One glutamate on an acidic helix of the target, dynein light chain, lay against a cluster of side chains from the starting antibody Fv. All structures and binding outcomes described here were estimated by computation, and none was measured.

Target sequence: MASEKSDSKQEAQIKSADMSDEMQAEAIEVAQQAMEQFTIEKDIAQYIKKEFDSRKGATWHCIVGRNFGSFVTHETKHFIYFYLGHCAILLFKTQ

Starting Fv: VH: EVQLVESGGGLVQPGGSLRLSCAASGFTIGYYSMHWVRQAPGKGLEWVASISYRGIKTYYADSVKGRFTISADTSKNTAYLQMNSLRAEDTAVYYCARELANLGFWYWGQGTLVTVSS VL: DIQMTQSPSSLSASVGDRVTITCRASQSISSFLAWYQQKPGKAPKLLIYSASRLLSGVPSRFSGSRSGTDFTLTISSLQPEDFATYYCQQLYDRPLTFGQGTKVEIK

Numbering is sequential along each chain. Binder residues carry the prefix VH or VL, and unprefixed residues belong to the target. The glutamate, E22, was contacted by CDR-H3, which also covered A25, E26, I28 and E29. CDR-L1 and CDR-L3 met the loop from K9 to E11. Each variant was built on and compared with the reference, the best design up to that point.

VH Y53N replaced a CDR-H2 tyrosine that rested on Q33. The variant was predicted to bind less tightly than the reference. Asparagine only grazed Q33, probably because it was too short to cover the helix surface.

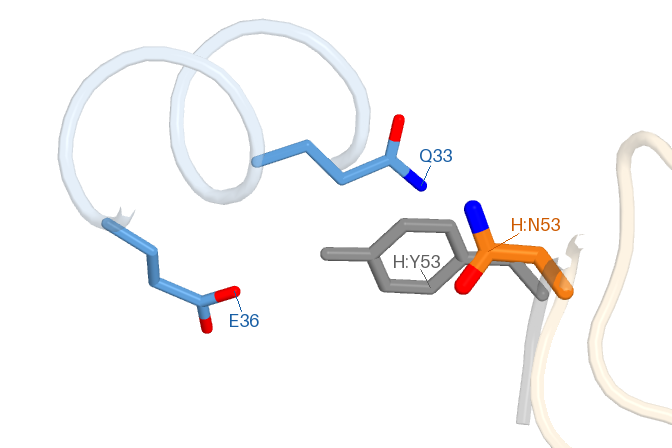
VH Y53N near Q33 and E36, with the old side chain gray, the new one orange and target residues blue. Dashes in these pictures mark polar contacts in a single prediction; the description keeps to bonds found in a majority of the models.

VH L100Y changed a CDR-H3 leucine lying against E22, A25 and E26. Under this mutation, the modelled interface became much stronger, and the variant became the reference. Tyrosine kept that packing and added a hydrogen bond to E22. A broad ring with a polar tip evidently suited an alanine flanked by glutamates, despite the loss of VL hydrogen bonds to K9 and E11.

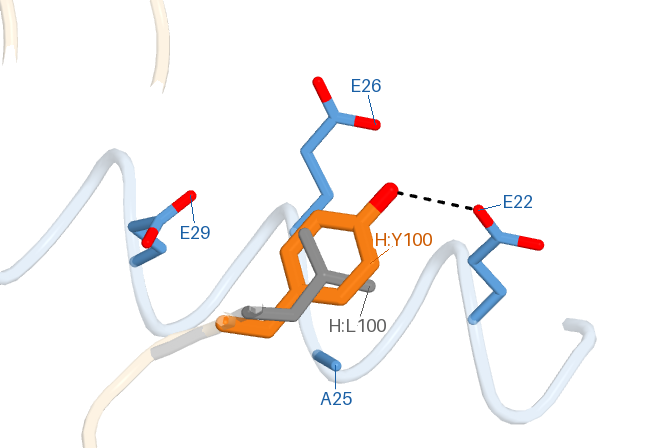
VH L100Y with E22, A25, E26 and E29.

VL L54Y altered a CDR-L2 leucine in marginal contact with D21. It brought no predicted gain or loss and was not retained. Tyrosine remained just as peripheral, and a restored bond from VL S31 to E11 made no evident difference.

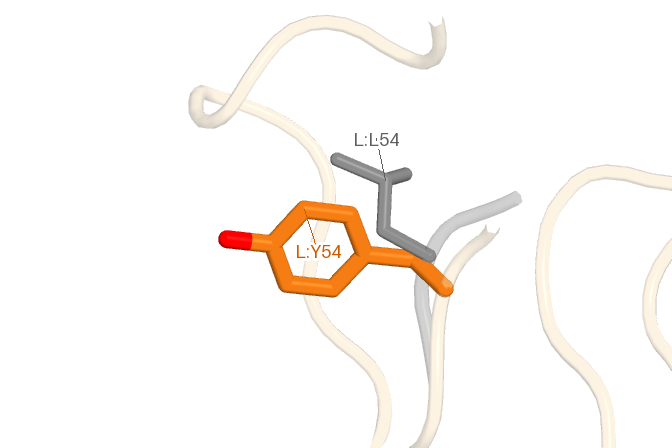
VL L54Y, with no target residue near enough to be drawn.

VH Y31R + VH Y100K + VL S31P replaced, respectively, a tyrosine contacting S54 and R55, the tyrosine bonded to E22, and a serine grazing E11. The variant was expected to bind far less tightly. No reliable binding pose emerged. Lost aromatic packing or repulsion from R55 could have contributed, but neither was tested separately.

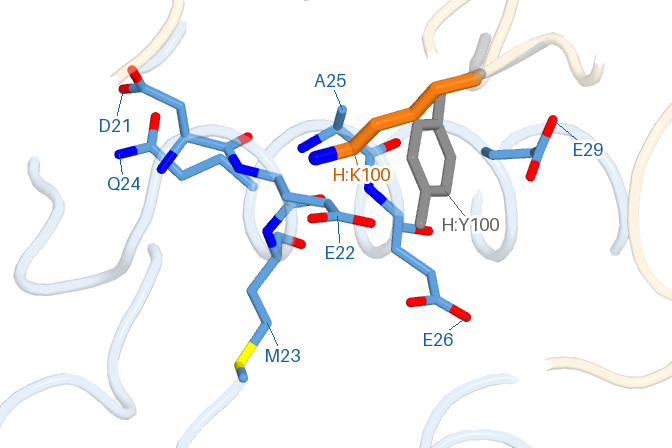
VH Y100K laid onto the reference pose, with D21 through E26 and E29.

VH Y32E changed a CDR-H1 tyrosine that packed against and hydrogen-bonded to E26. The predicted interface became weaker. Glutamate formed a salt bridge with R55, but the E26 contacts and the bridge from VH R98 to E22 disappeared. The new ion pair apparently could not compensate.

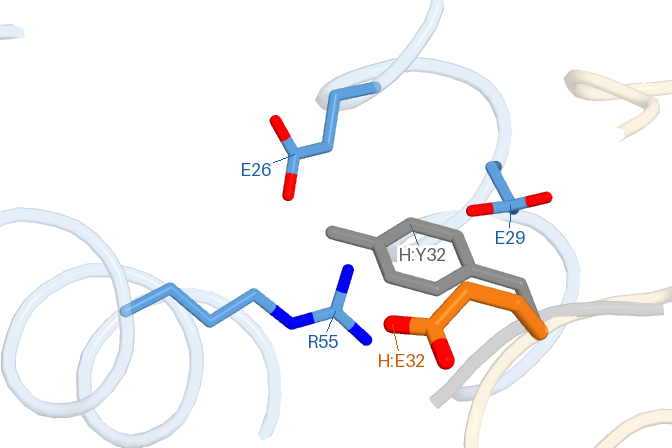
VH Y32E with E26, E29 and R55.

VH E99Q + VH Y100V + VL R53N changed the tyrosine on E22, A25 and E26, together with residues only brushing E29 (VH E99) and I14 and Q24 (VL R53). The variant was dropped, with far poorer predicted binding. Its pose was too uncertain to assign contacts. Valine lacks tyrosine's reach and hydroxyl, making it a plausible but unproven cause.

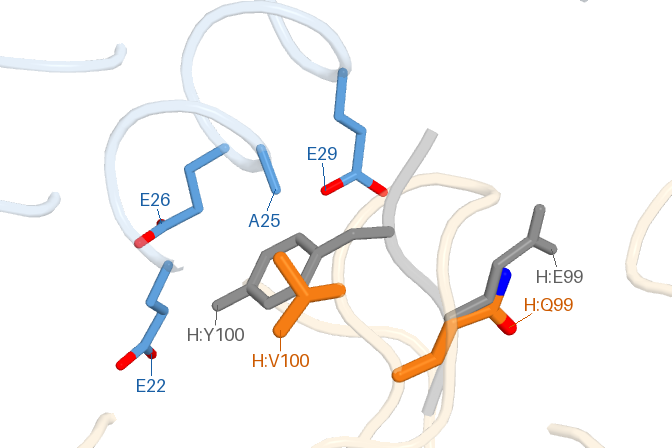
VH Y100V + VH E99Q with E22, A25, E26 and E29.

In VH T28D + VH Y53S + VH R54S, the original threonine had no stable contact. The tyrosine lay on Q33 and, in this reference, bonded to E36 and Q37, while the arginine paired with E51 near R55. The variant was predicted to bind much less tightly. Only a slight touch from VH S53 to Q33 remained at these positions, suggesting that the serines left CDR-H2 short of the target.

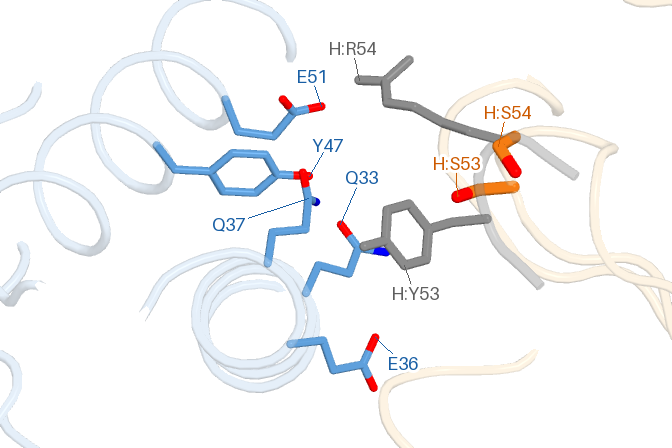
VH Y53S + VH R54S with Q33, E36, Q37, Y47 and E51.

VH I56R replaced a CDR-H2 isoleucine that made no persistent contact. The computed interface became stronger, and the mutation was carried forward. Arginine packed against Q37, so its length may have extended the interface, although no salt bridge appeared.

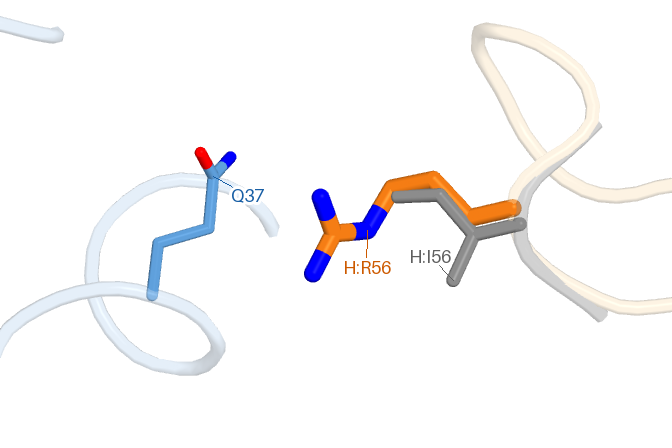
VH I56R with Q37.

VH A101V + VH L103F + VL S31N changed an alanine on I28 and E29 with backbone bonds to E29 and Q32, a leucine on A25, and a serine grazing E11. Predicted binding improved, and this variant became the reference. Valine kept only the E29 contacts, phenylalanine covered both A25 and I28, and asparagine packed on E11 with a backbone hydrogen bond. Salt bridges formed from VL R66 to E11 and VL D93 to K9, while hydrogen bonds to Q24, Q33 and S54 were lost. This comparison could not apportion the gain.

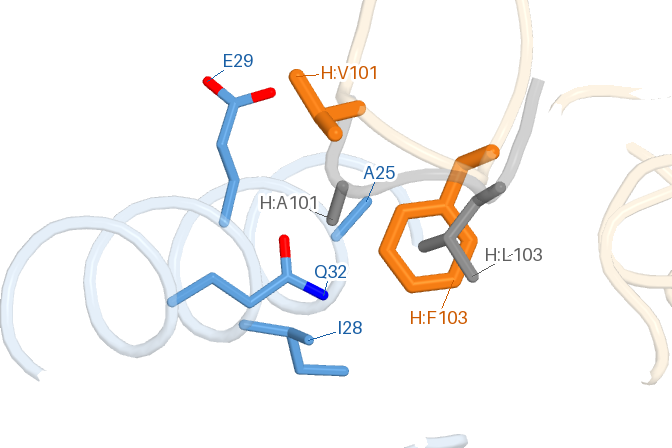
VH A101V + VH L103F with A25, I28, E29 and Q32.

VH Y100Q replaced the ring that bonded to E22 and covered E22, A25 and E26. The variant was expected to bind far less tightly. Glutamine bonded to the E22 backbone but lost the packing, and the VL D93 bridge to K9 broke. New contacts with K9 and S54 did not compensate. Since leucine had also fared worse than tyrosine, this position appeared to favor packing and hydrogen bonding together.

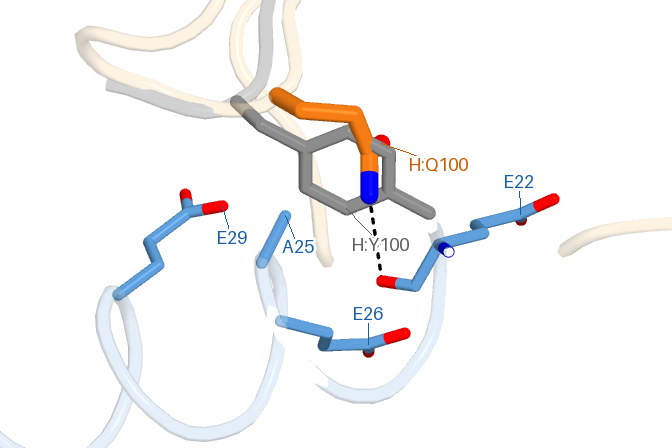
VH Y100Q with E22, A25, E26 and E29.

VH Y31R + VH V101P + VH Y107Q changed residues that packed on and hydrogen-bonded to R55, E29 and E22, respectively. The predicted interface became much weaker. No dependable pose was found. Proline cannot donate a backbone hydrogen bond, which may have mattered at E29, but all three contact sites had changed at once.

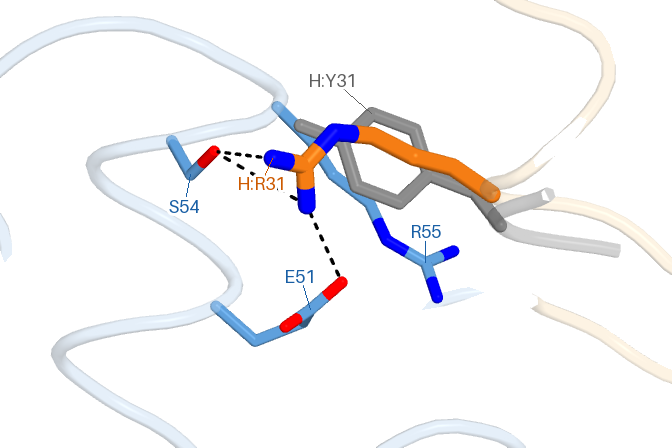
VH Y31R with E51, S54 and R55.

VL R94L replaced a CDR-L3 arginine with no steady contact in the reference. Predicted binding was essentially unchanged, and the reference stood. Leucine did not engage the target either, consistent with a position outside the interface. The bond from VH N102 to Q32 lapsed without evident net cost.

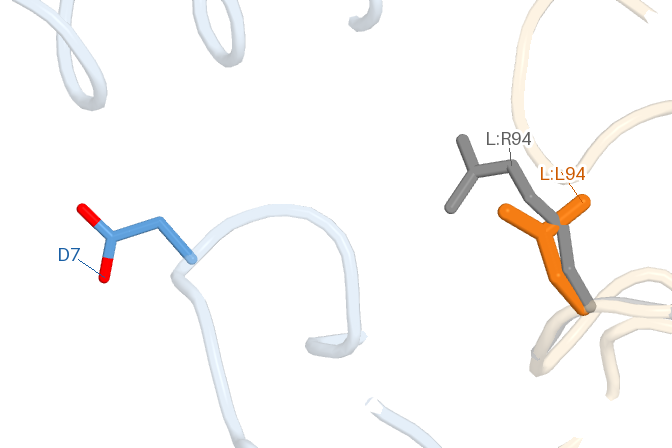
VL R94L with D7.

VH Y32R + VH Y53S + VL Y49L replaced the tyrosine on E26, the tyrosine on Q33 and Q37, and a framework tyrosine skimming D21. The variant was predicted to bind much less tightly. Arginine bridged to E26 but sat near the like charges of R55 and K56, serine scarcely reached Q33, and leucine made no stable contact. Repulsion and lost packing probably outweighed new VL contacts with D21 and Q24.

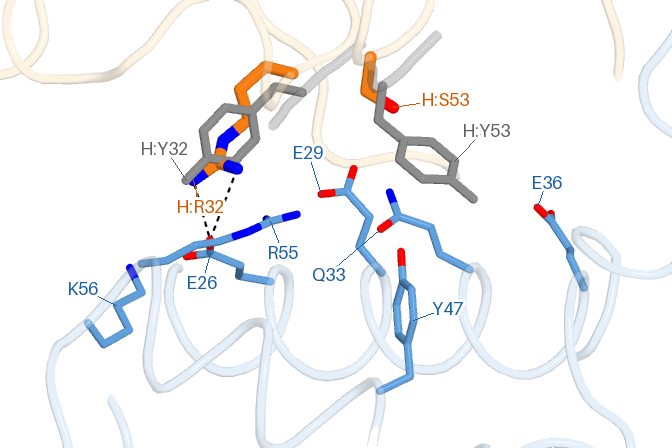
VH Y32R + VH Y53S with E26, E29, Q33, E36, Y47, R55 and K56.

VH R54Y changed the arginine that paired with E51 close to R55. The modelled interface became neither stronger nor weaker, so arginine was retained. Tyrosine packed on and hydrogen-bonded to E51. These contacts, with relief of the repulsion from R55, may have balanced the lost salt bridge.

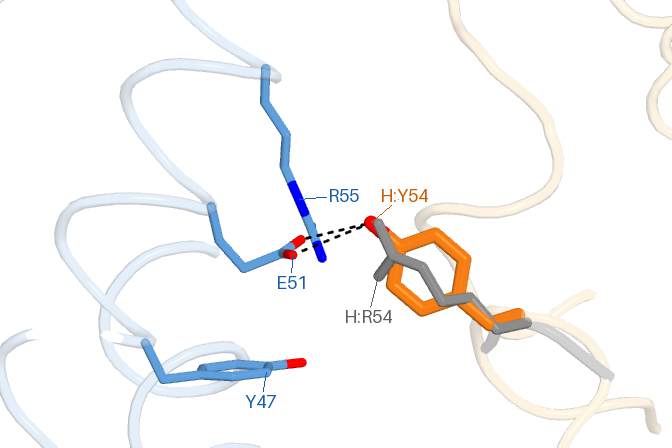
VH R54Y with Y47, E51 and R55.

VH R54N + VH F103I + VL R94H replaced the partner of E51, the ring on A25 and I28, and a noncontacting arginine. The variant was dropped for poorer predicted binding. Isoleucine still touched A25 and I28, whereas asparagine and histidine made no lasting contact. Losing E51 and the VH N102 bond to Q32, or having a smaller side chain over I28, may have outweighed gains at D21, E26 and E29.

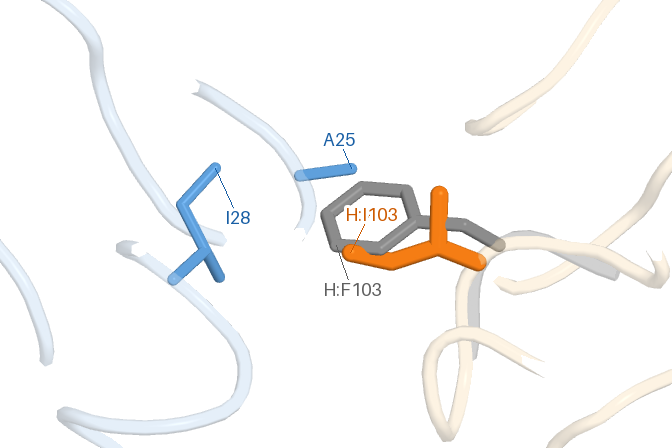
VH F103I with A25 and I28.

VH F103L restored the starting residue in place of the phenylalanine on A25 and I28. The variant was expected to bind less tightly. Leucine reached A25 but not I28, and the Q32 bond was lost as others formed with D21, Q24 and E26. This isolated reversion supported a contribution from phenylalanine to the earlier combined gain, probably through fuller hydrophobic coverage.

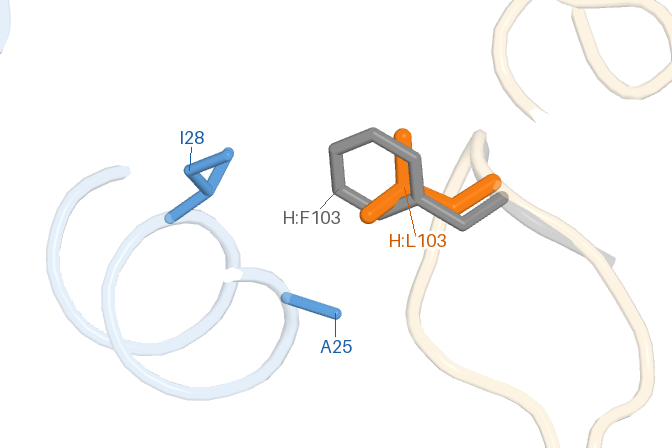
VH F103L with A25 and I28.

VH R54S + VH K57L + VH N102D changed the arginine paired with E51, a lysine brushing E4, and the asparagine bonded to Q32. The computed interface became far weaker. With no credible pose, the cause remained unresolved, although removing two positive charges and adding a negative one may have been unsuitable for this acidic surface.

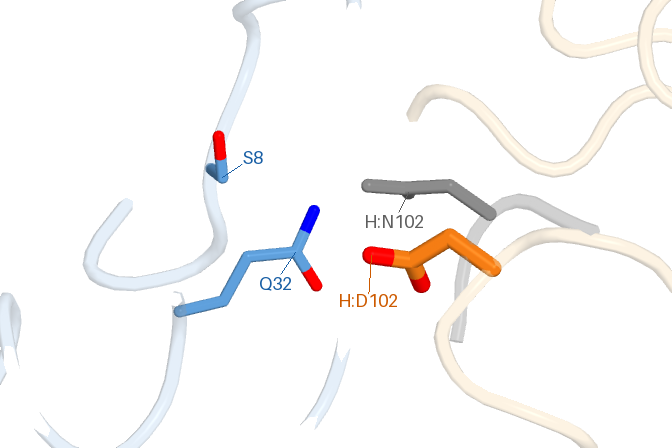
VH N102D laid onto the reference pose, with S8 and Q32.

VH Y107L replaced a CDR-H3 tyrosine that packed on and hydrogen-bonded to E22. Predicted binding worsened, and the variant was dropped. Leucine made no stable contact, and the VL D93 bridge to K9 was lost. Reaching E22 from here probably depended on the ring and its hydroxyl.

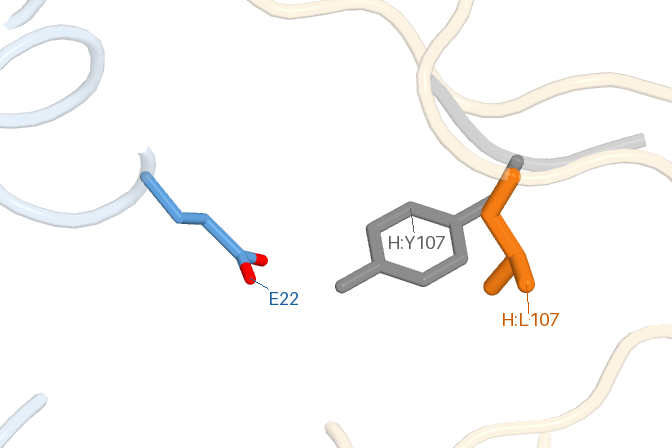
VH Y107L with E22.

The best design carried VH I56R + VH L100Y + VH A101V + VH L103F + VL S31N. It had a confidently modelled interface and was predicted to bind far better than the starting Fv.

Final Fv: VH: EVQLVESGGGLVQPGGSLRLSCAASGFTIGYYSMHWVRQAPGKGLEWVASISYRGRKTYYADSVKGRFTISADTSKNTAYLQMNSLRAEDTAVYYCAREYVNFGFWYWGQGTLVTVSS VL: DIQMTQSPSSLSASVGDRVTITCRASQSISNFLAWYQQKPGKAPKLLIYSASRLLSGVPSRFSGSRSGTDFTLTISSLQPEDFATYYCQQLYDRPLTFGQGTKVEIK

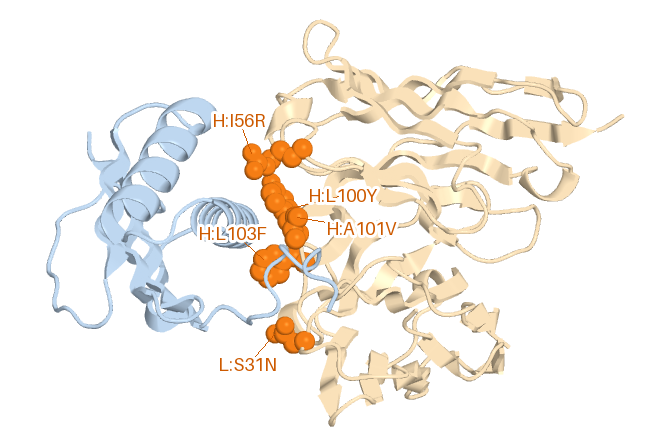
The final complex, with the target pale blue, the binder pale orange and side chains differing from the start as orange spheres.

Overall, the predictions favored large side chains that packed against the target's helices, often adding a hydrogen bond. Tyrosines were preferred at VH 100 and VH 107 around E22, at VH 32 against E26, and at VH 53 against Q33 and Q37. Phenylalanine at VH 103 suited the hydrophobic patch of A25 and I28. Arginine and tyrosine served equally at VH 54 opposite E51. Arginine was favored over isoleucine at VH 56, although its Q37 contact was not evident in the final model.

The bridge from VH R98 to E22, the VH 101 backbone bond to E29, VH Y31 on R55 and the VL contacts with K9 and E11 completed the core interface, but their separate contributions were not established. The mutations tried at VL 54 and VL 94 offered nothing by themselves. The predictions argued against shortening the contacting aromatic residues or trading them for charges, particularly near R55 and K56, even where a new salt bridge could form.